Tuning a minibinder against an mCpol domain

A phenylalanine sits on a helix of the mCpol domain-containing protein from Paenibacillus xylanexedens, with a tyrosine and a leucine close by. Its ring is the landmark of a mostly helical site that mixes oily side chains with polar and charged ones.

Target sequence: MYEFYIRFDADNIGNKIEHNLLTGKINKAQEIHDTIQSSMLNLREIIKSHEDYVLLMSGCDDILIGTNCKNILEIEKYANFIRLTFQNLSNETLSTGIGKSIIDCLVNLRIAKISGKNIVVK

Starting minibinder, 93 residues: MKKRIKFDFSEYEIGDLDEEELERAREIKEAFVELIEEHGFDPDDPEELDELSEKFGIVMVFDDTLVVIMKFNDPDSPRPKKFMFSAKLEDED

A model of the two together, with the target as the first chain:
């Protein structure tokens, strides 16, 4: 049980991979996939290195972390650091939701996705 | 406050860097580490971060975590080619 949960989710990756596959650009689809995988591995190492954050779940293009930090402004700064690191590594964007429960962070992630993506919602 | 590198903890490559690019990336990393070990840097000073970024690539810091991202140009490829390392910082005293 944590004070806050943060969910990160890469934007538009499935669509980009599918588009390249449908147009016969298999090598480009693989390059996109490999770039995202390497970028996500790097983010996981960064998160694991920070004592205040715990990696809870990680998939191909998403991450869920927990924290007992009580300062929402500092949590938002950390989420933006992770988001900008992903963008600088991959040239792709990452949407984020922060919440006091897993349900709240998933709702805020959805708000981020419908609000333009590449943002943190708290 | 001035910081120095305590230890690096990850290296990653994005894209297919060749042996020359990897050797160059590691030379740049060693130069960065030597510079910081000799002089330190203040991650809260945007002028110092800008100077380091001009020489070494994108330099980002949060708390005691440093991320440096080096870009390798390939004008014929739309895919990013990058080398990245992460390190922990400590106060220089």
């Amino acid at each position: 049980m944590y004070e806050f949960y943060i969910r990160f989710d890469a934007d538009n990756i499935g669509n980009k991979i599918e588009h390249n596959l449908l147009t016969g650009k298999i090598n480009k689809a693989q390059e996109i996939h490999d770039t995202i995988q390497s970028s996500m591995l790097n983010l996981r190492e960064i998160i694991k290195s920070h004592e205040d954050y715990v990696l809870l779940m990680s998939g191909c293009d998403d991450i869920l972390i927990g924290t007992n930090c009580k300062n929402i402004l500092e949590i938002e700064k950390y989420a933006n650091f992770i988001r900008l690191t992903f963008q600088n590594l991959s040239n792709e964007t990452l949407s984020t939701g922060i919440g006091k429960s897993i349900i709240d962070c998933l709702v805020n992630l959805r708000i981020a996705k419908i609000s333009g993506k590449n943002i943190v919602v708290k | 406050m001035k910081k120095r590198i305590k230890f690096d903890f990850s290296e990653y490559e994005i894209g297919d860097l060749d042996e020359e690019e990897l050797e160059r990336a590691r030379e740049i990393k060693e130069a960065f580490v030597e510079l910081i070990e000799e002089h330190g840097f203040d991650p809260d000073d945007p002028e110092e971060l800008d100077e380091l970024s001009e020489k070494f690539g994108i330099v980002m810091v949060f708390d005691d975590t440093l991320v440096v991202i080096m870009k390798f140009n390939d004008p014929d490829s739309p895919r990013p080619k990058k080398f990245m390392f992460s390190a922990k910082l400590e106060d220089e005293d």

That phenylalanine is target F81, and the binder meets it with M60, F62 and T65, all on strands. The structures and binding changes described here come from a computational model, and none has been observed in an experiment. Every mutation is in the binder, and each mutant is compared with the template, meaning the best design so far, which is replaced only when a mutant beats it.

Are D to Q at position 63 and I to N at position 69 together enhancing, neutral or detrimental for affinity? Prediction: detrimental. Loop residue Q63 keeps the hydrogen bond to target H50 and removes a negative charge near target E74. On its strand, N69 trades packing against target N88 and L89 for a hydrogen bond to the N88 backbone. Binder M60 and V67 lose contacts too, so lost packing may outweigh the charge relief.

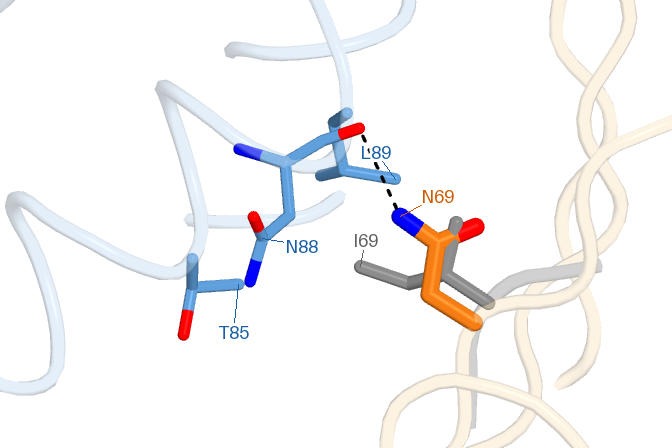
I to N at position 69 beside target T85, N88 and L89, with the old side chain gray, the new one orange and target residues blue. The close-ups each come from a single predicted structure, whose polar contacts are dashed; the text follows the consensus of the predictions, so the two can differ.

Is K to R at position 88 tolerated without loss of affinity? Prediction: no, much affinity is lost. The strand's lysine rests against target S49 and hydrogen bonds to its backbone. Arginine keeps the charge with a broader tip, but the mutant cannot be placed reliably, leaving the cause unclear.

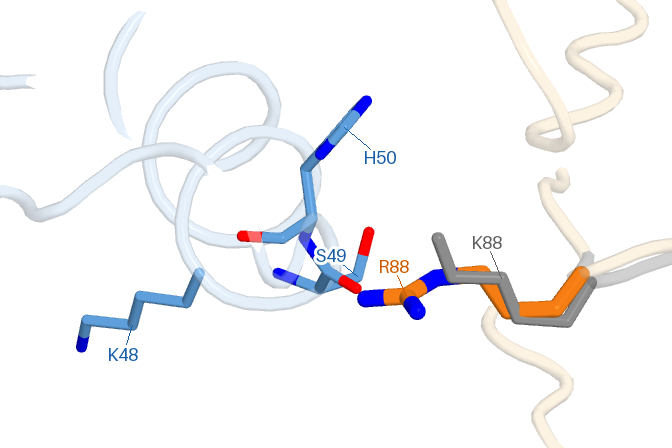
K to R at position 88, overlaid on the template's pose near target K48, S49 and H50.

Does K to L at position 82 leave binding unchanged? Prediction: yes, roughly. Leucine keeps this strand's contact with target L89 but drops the hydrogen bonds to target N91 and the target N88 backbone. Those bonds may be worth little, or new contacts from binder I14 and P78 may compensate. The template keeps lysine.

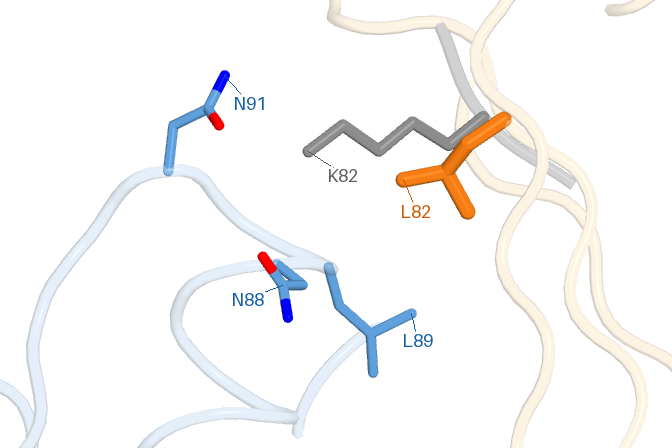
K to L at position 82, with target N88, L89 and N91.

Is T to F at position 65 enhancing, neutral or detrimental? Prediction: strongly detrimental. The small threonine lies against target F81. A phenyl ring may crowd that spot, though there is no dependable model of the complex to confirm it.

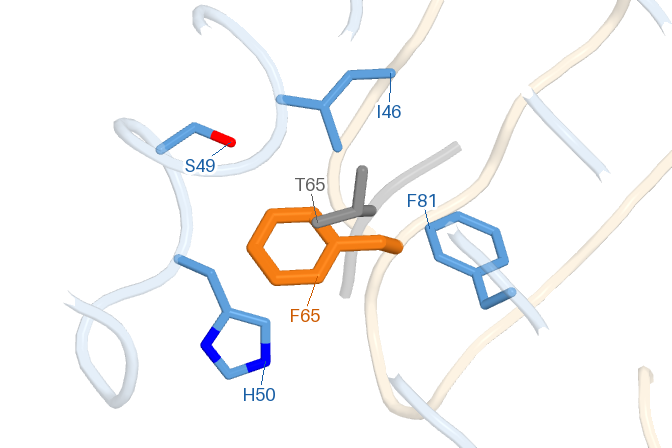
T to F at position 65, with target I46, H50 and F81.

Are I to N at position 58 and V to Y at position 67 tolerated? Prediction: no, affinity falls sharply. On neighboring strands, binder I58 touches target N88 and binder V67 touches target I46. One becomes polar and the other much larger, and with the bound arrangement uncertain, neither can be singled out.

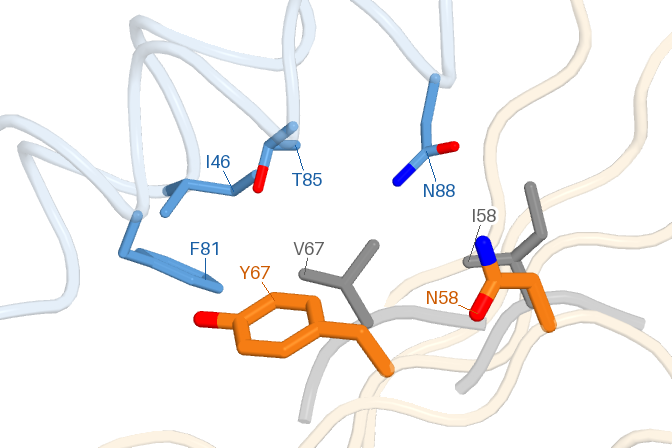
I to N at position 58 and V to Y at position 67, with target I46, F81 and N88.

Does R to Y at position 79 leave binding unchanged? Prediction: no, binding goes up. The loop's arginine touches target E31 and hydrogen bonds to target T35. Tyrosine instead lies against target I32, T35 and E92 and hydrogen bonds to E92, while binder S77 gains a bond to target E31. A ring with a polar tip seems to suit this mixed patch. The mutant becomes the template.

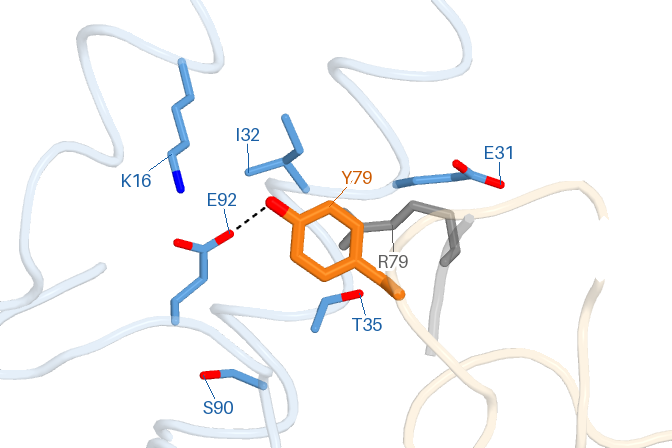
R to Y at position 79, with target E31, I32, T35 and E92.

How should M to E at position 60 with V to Y at position 67 be classified? Prediction: strongly detrimental. Methionine covers target F81, L84 and T85, a largely oily surface where a charge is probably costly. But tyrosine again replaces the valine beside target I46, and no trustworthy structure separates their effects.

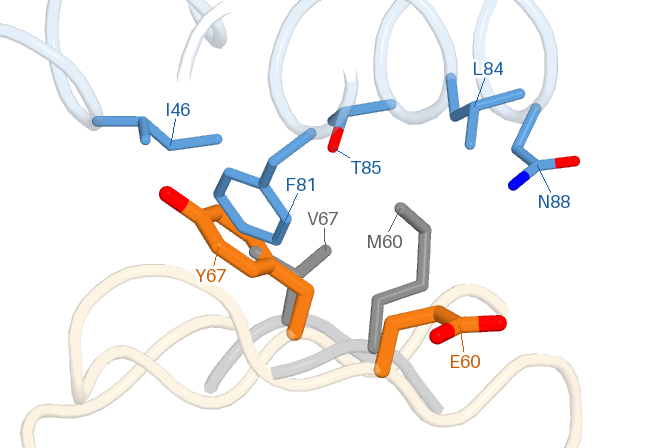
M to E at position 60 and V to Y at position 67, overlaid on the template's pose near target I46, F81 and L84.

Is Y to L at position 12 tolerated? Prediction: yes, with affinity about unchanged. The strand's tyrosine touches target L41, N42 and E45 and hydrogen bonds to the L41 backbone. Leucine reaches only N42, which suggests the other contacts add little here. The template keeps tyrosine.

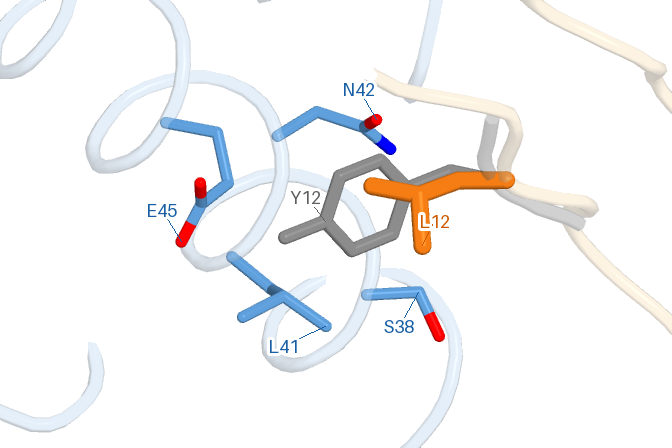
Y to L at position 12, with target L41, N42 and E45.

Do I to Y at position 58 and F to M at position 62 leave binding unchanged? Prediction: no, binding goes down. Binder Y58 adds a hydrogen bond to target N88. Binder M62 still meets target K77, Y78 and F81 but loses H50. Giving up the ring at 62 could be the cost, though the mutations are not separated.

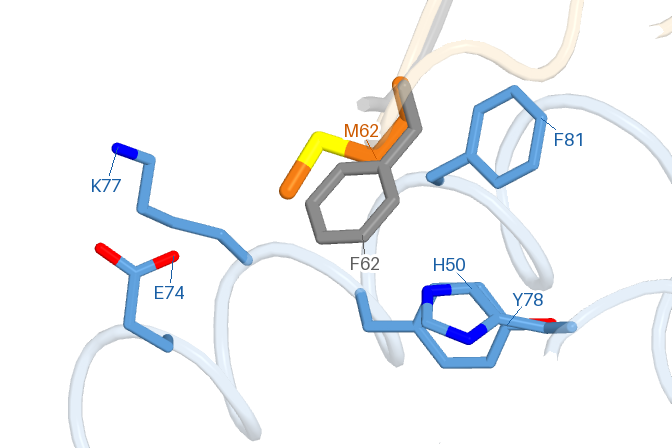
F to M at position 62, with target H50, K77, Y78 and F81.

Is F to L at position 62 enhancing, neutral or detrimental? Prediction: strongly detrimental. Phenylalanine sits among target H50, K77, Y78 and F81, and with leucine the model finds no convincing complex. Oiliness alone appears insufficient in a pocket lined with aromatic rings.

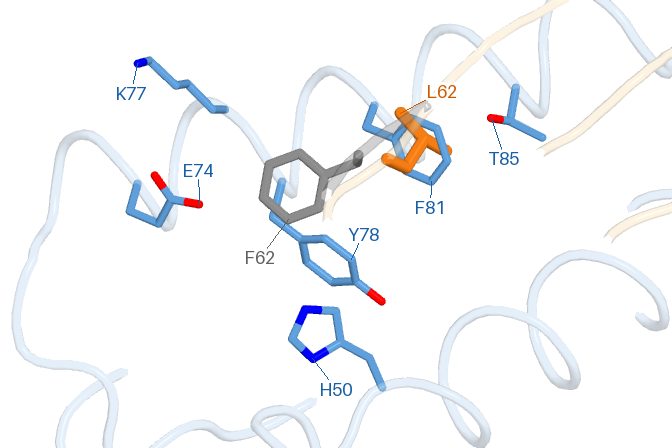
F to L at position 62, overlaid on the template's pose near target H50, Y78 and F81.

Are I to V at position 14 and P to E at position 78 tolerated? Prediction: yes, and affinity even improves. Valine keeps the strand's contacts with target T35 and S38 and adds L89. In the loop, proline only grazes the target, whereas glutamate forms a salt bridge with target K28. Either could supply the gain, and both enter the template.

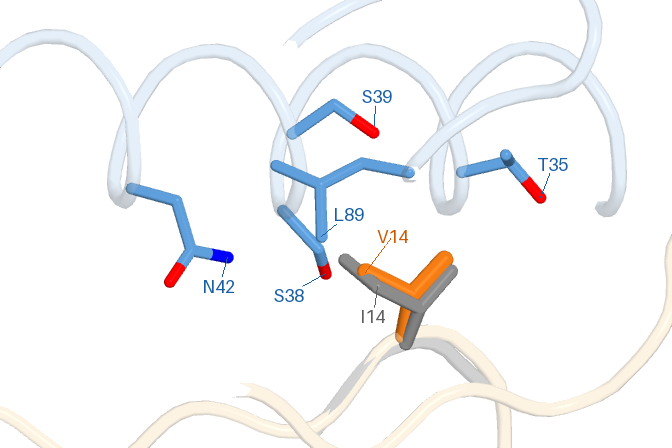
I to V at position 14, with target T35, S38 and L89.

Does M to I at position 60 leave binding unchanged? Prediction: no, binding drops steeply. Methionine spans target F81, L84 and T85, while the shorter, branched isoleucine touches only F81. Binder T65 and V67 pick up contact with F81 without making up the loss, so reach seems to matter.

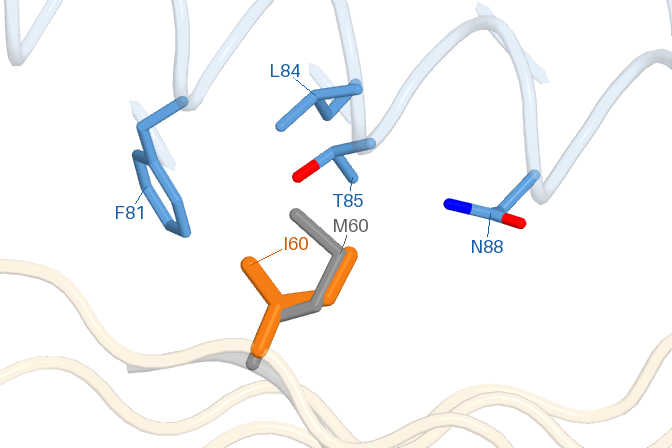
M to I at position 60, with target F81, L84 and T85.

How should S to K at position 10 with I to T at position 58 be classified? Prediction: strongly enhancing. Threonine stays against target N88 and adds a hydrogen bond, a natural match for an amide. Binder S10 only brushes target E45, and K10 finds no lasting partner. Nearby, the backbone of binder E13 gains hydrogen bonds to target S38 and N42, and binder Y12 reaches target I46, although binder F9 leaves target S49. The credit cannot be divided, and both mutations join the template.

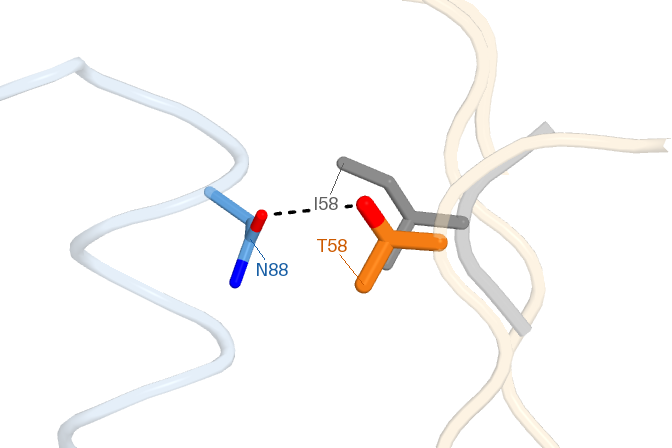
I to T at position 58, with target N88.

Are F to E at position 9 and F to H at position 62 tolerated? Prediction: yes, with affinity about the same. Position 9 has no stable contact in either form. Histidine keeps a flat ring against target K77, Y78 and F81, losing H50 but hydrogen bonding to target E74, which fits a preference for a ring here. The template stays as it is.

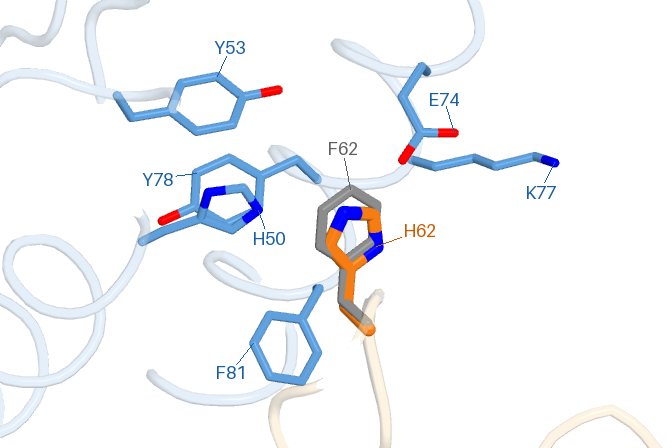
F to H at position 62, with target E74, K77, Y78 and F81.

Do M to S at position 60 and F to H at position 62 leave binding unchanged? Prediction: no, binding weakens. Serine scarcely reaches target F81 and T85, and histidine stays against target K77, Y78 and F81 without bonding to E74. Since the previous mutant accommodates histidine, the missing methionine is the likelier cause.

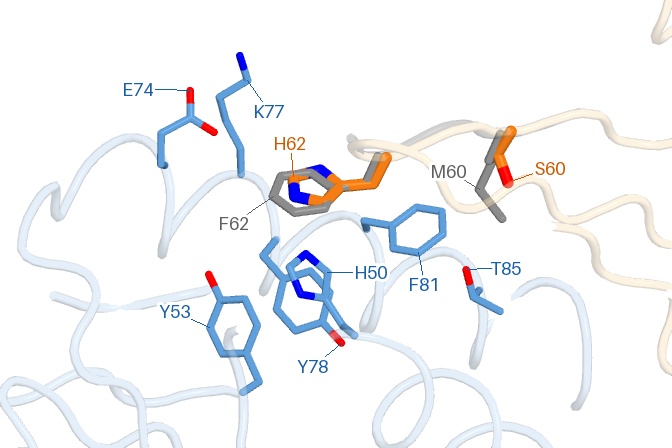
M to S at position 60 and F to H at position 62, with target Y78, F81 and T85.

Are F to R at position 62 and Y to W at position 79 enhancing, neutral or detrimental? Prediction: strongly detrimental. Arginine brings a positive charge to a position beside target K77, and tryptophan lacks the hydroxyl that tyrosine offers target E92. Either might hurt, but the mutant's placement is too uncertain to tell.

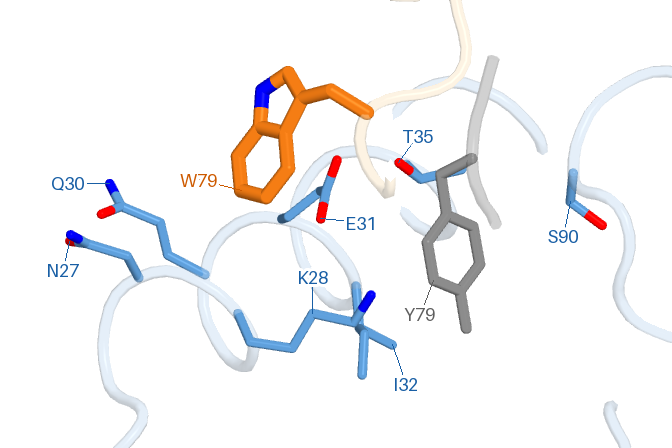
Y to W at position 79, overlaid on the template's pose near target E31, I32 and T35.

Are V to R at position 14 and M to I at position 84 tolerated? Prediction: no, much affinity is lost. Arginine hydrogen bonds to target T35 and the L89 backbone but gives up valine's packing on L89. Isoleucine, on another strand, keeps target L89 and loses I46. The backbone bonds from binder E13 also vanish, so the new polar contacts look like a poor trade.

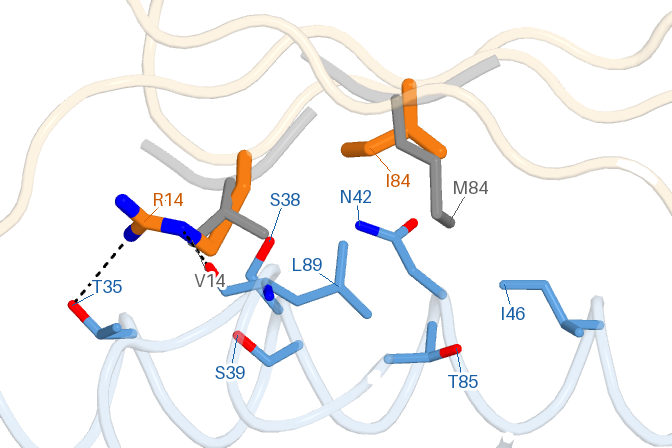
V to R at position 14 and M to I at position 84, with target T35, I46 and L89.

Does Y to H at position 79 leave binding unchanged? Prediction: no, binding goes down. Histidine hydrogen bonds to target E31 and E92 but no longer touches target I32, and binder E13 loses its bond to target S38. Tyrosine's longer reach to an oily residue may be worth more than added hydrogen bonding.

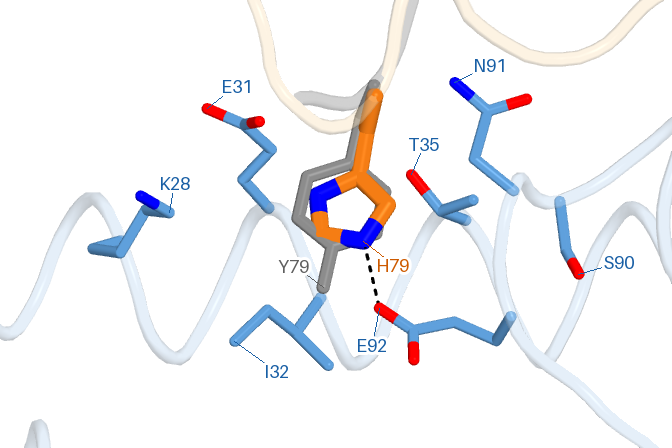
Y to H at position 79, with target E31, I32 and E92.

How should I to V at position 69 with K to Y at position 82 be classified? Prediction: strongly detrimental. Valine retains contact with target N88 and L89. Tyrosine stays on L89 but swaps lysine's hydrogen bonds to target N88 and N91 for a bond to target N42. Binder E13 loses its backbone bonds and binder Y12 leaves target I46, perhaps because the bulky ring intrudes, though the valine may contribute.

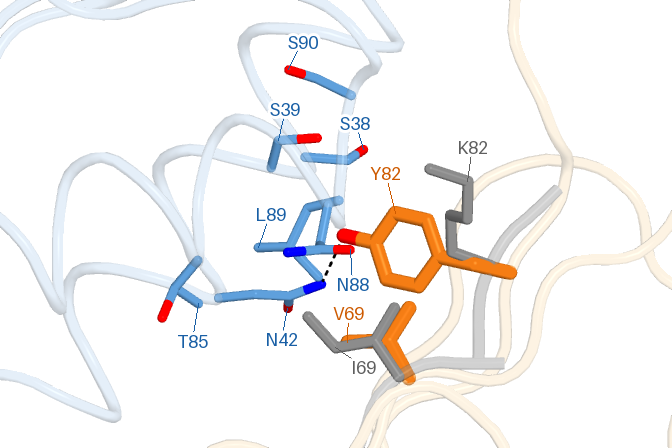
I to V at position 69 and K to Y at position 82, with target N42, N88 and L89.

The best design overall is predicted to bind far better than the start. It carries S to K at position 10, I to V at position 14, I to T at position 58, P to E at position 78 and R to Y at position 79.

Final sequence: MKKRIKFDFKEYEVGDLDEEELERAREIKEAFVELIEEHGFDPDDPEELDELSEKFGTVMVFDDTLVVIMKFNDPDSEYPKKFMFSAKLEDED

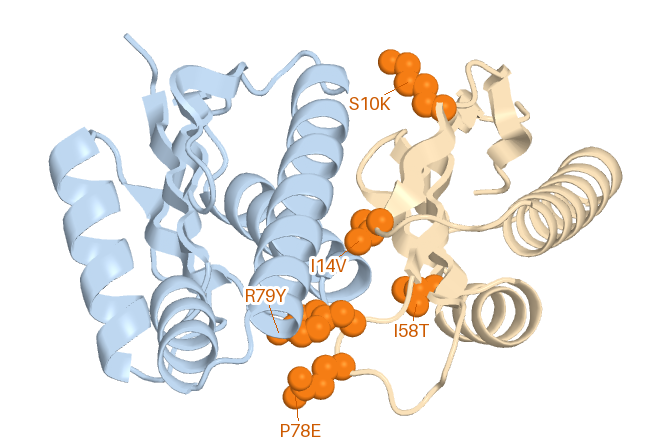
The final complex, with the target pale blue, the binder pale orange and side chains that differ from the start as orange spheres.

Around target F81, the predictions favor a long, flexible, oily side chain at binder position 60 and a flat ring at 62, with phenylalanine retained and histidine apparently acceptable. At 79 they favor tyrosine, which reaches both target I32 and E92. Binder V14, I69 and M84 cover target L89, and lysine at binder position 88 is preferred to arginine for meeting target S49.

The favored polar features are a small hydrogen bonding residue at 58 facing target N88, an acid at 78 facing target K28, and a binder E13 backbone free to bond with target S38 and N42, though each arrives through paired mutations. The predictions argue against shortening the side chain at 60, removing the ring at 62, and adding bulk at 65 or, less certainly, 67. They also tend to disfavor hydrogen bonds gained at the expense of packing on this target's oily residues.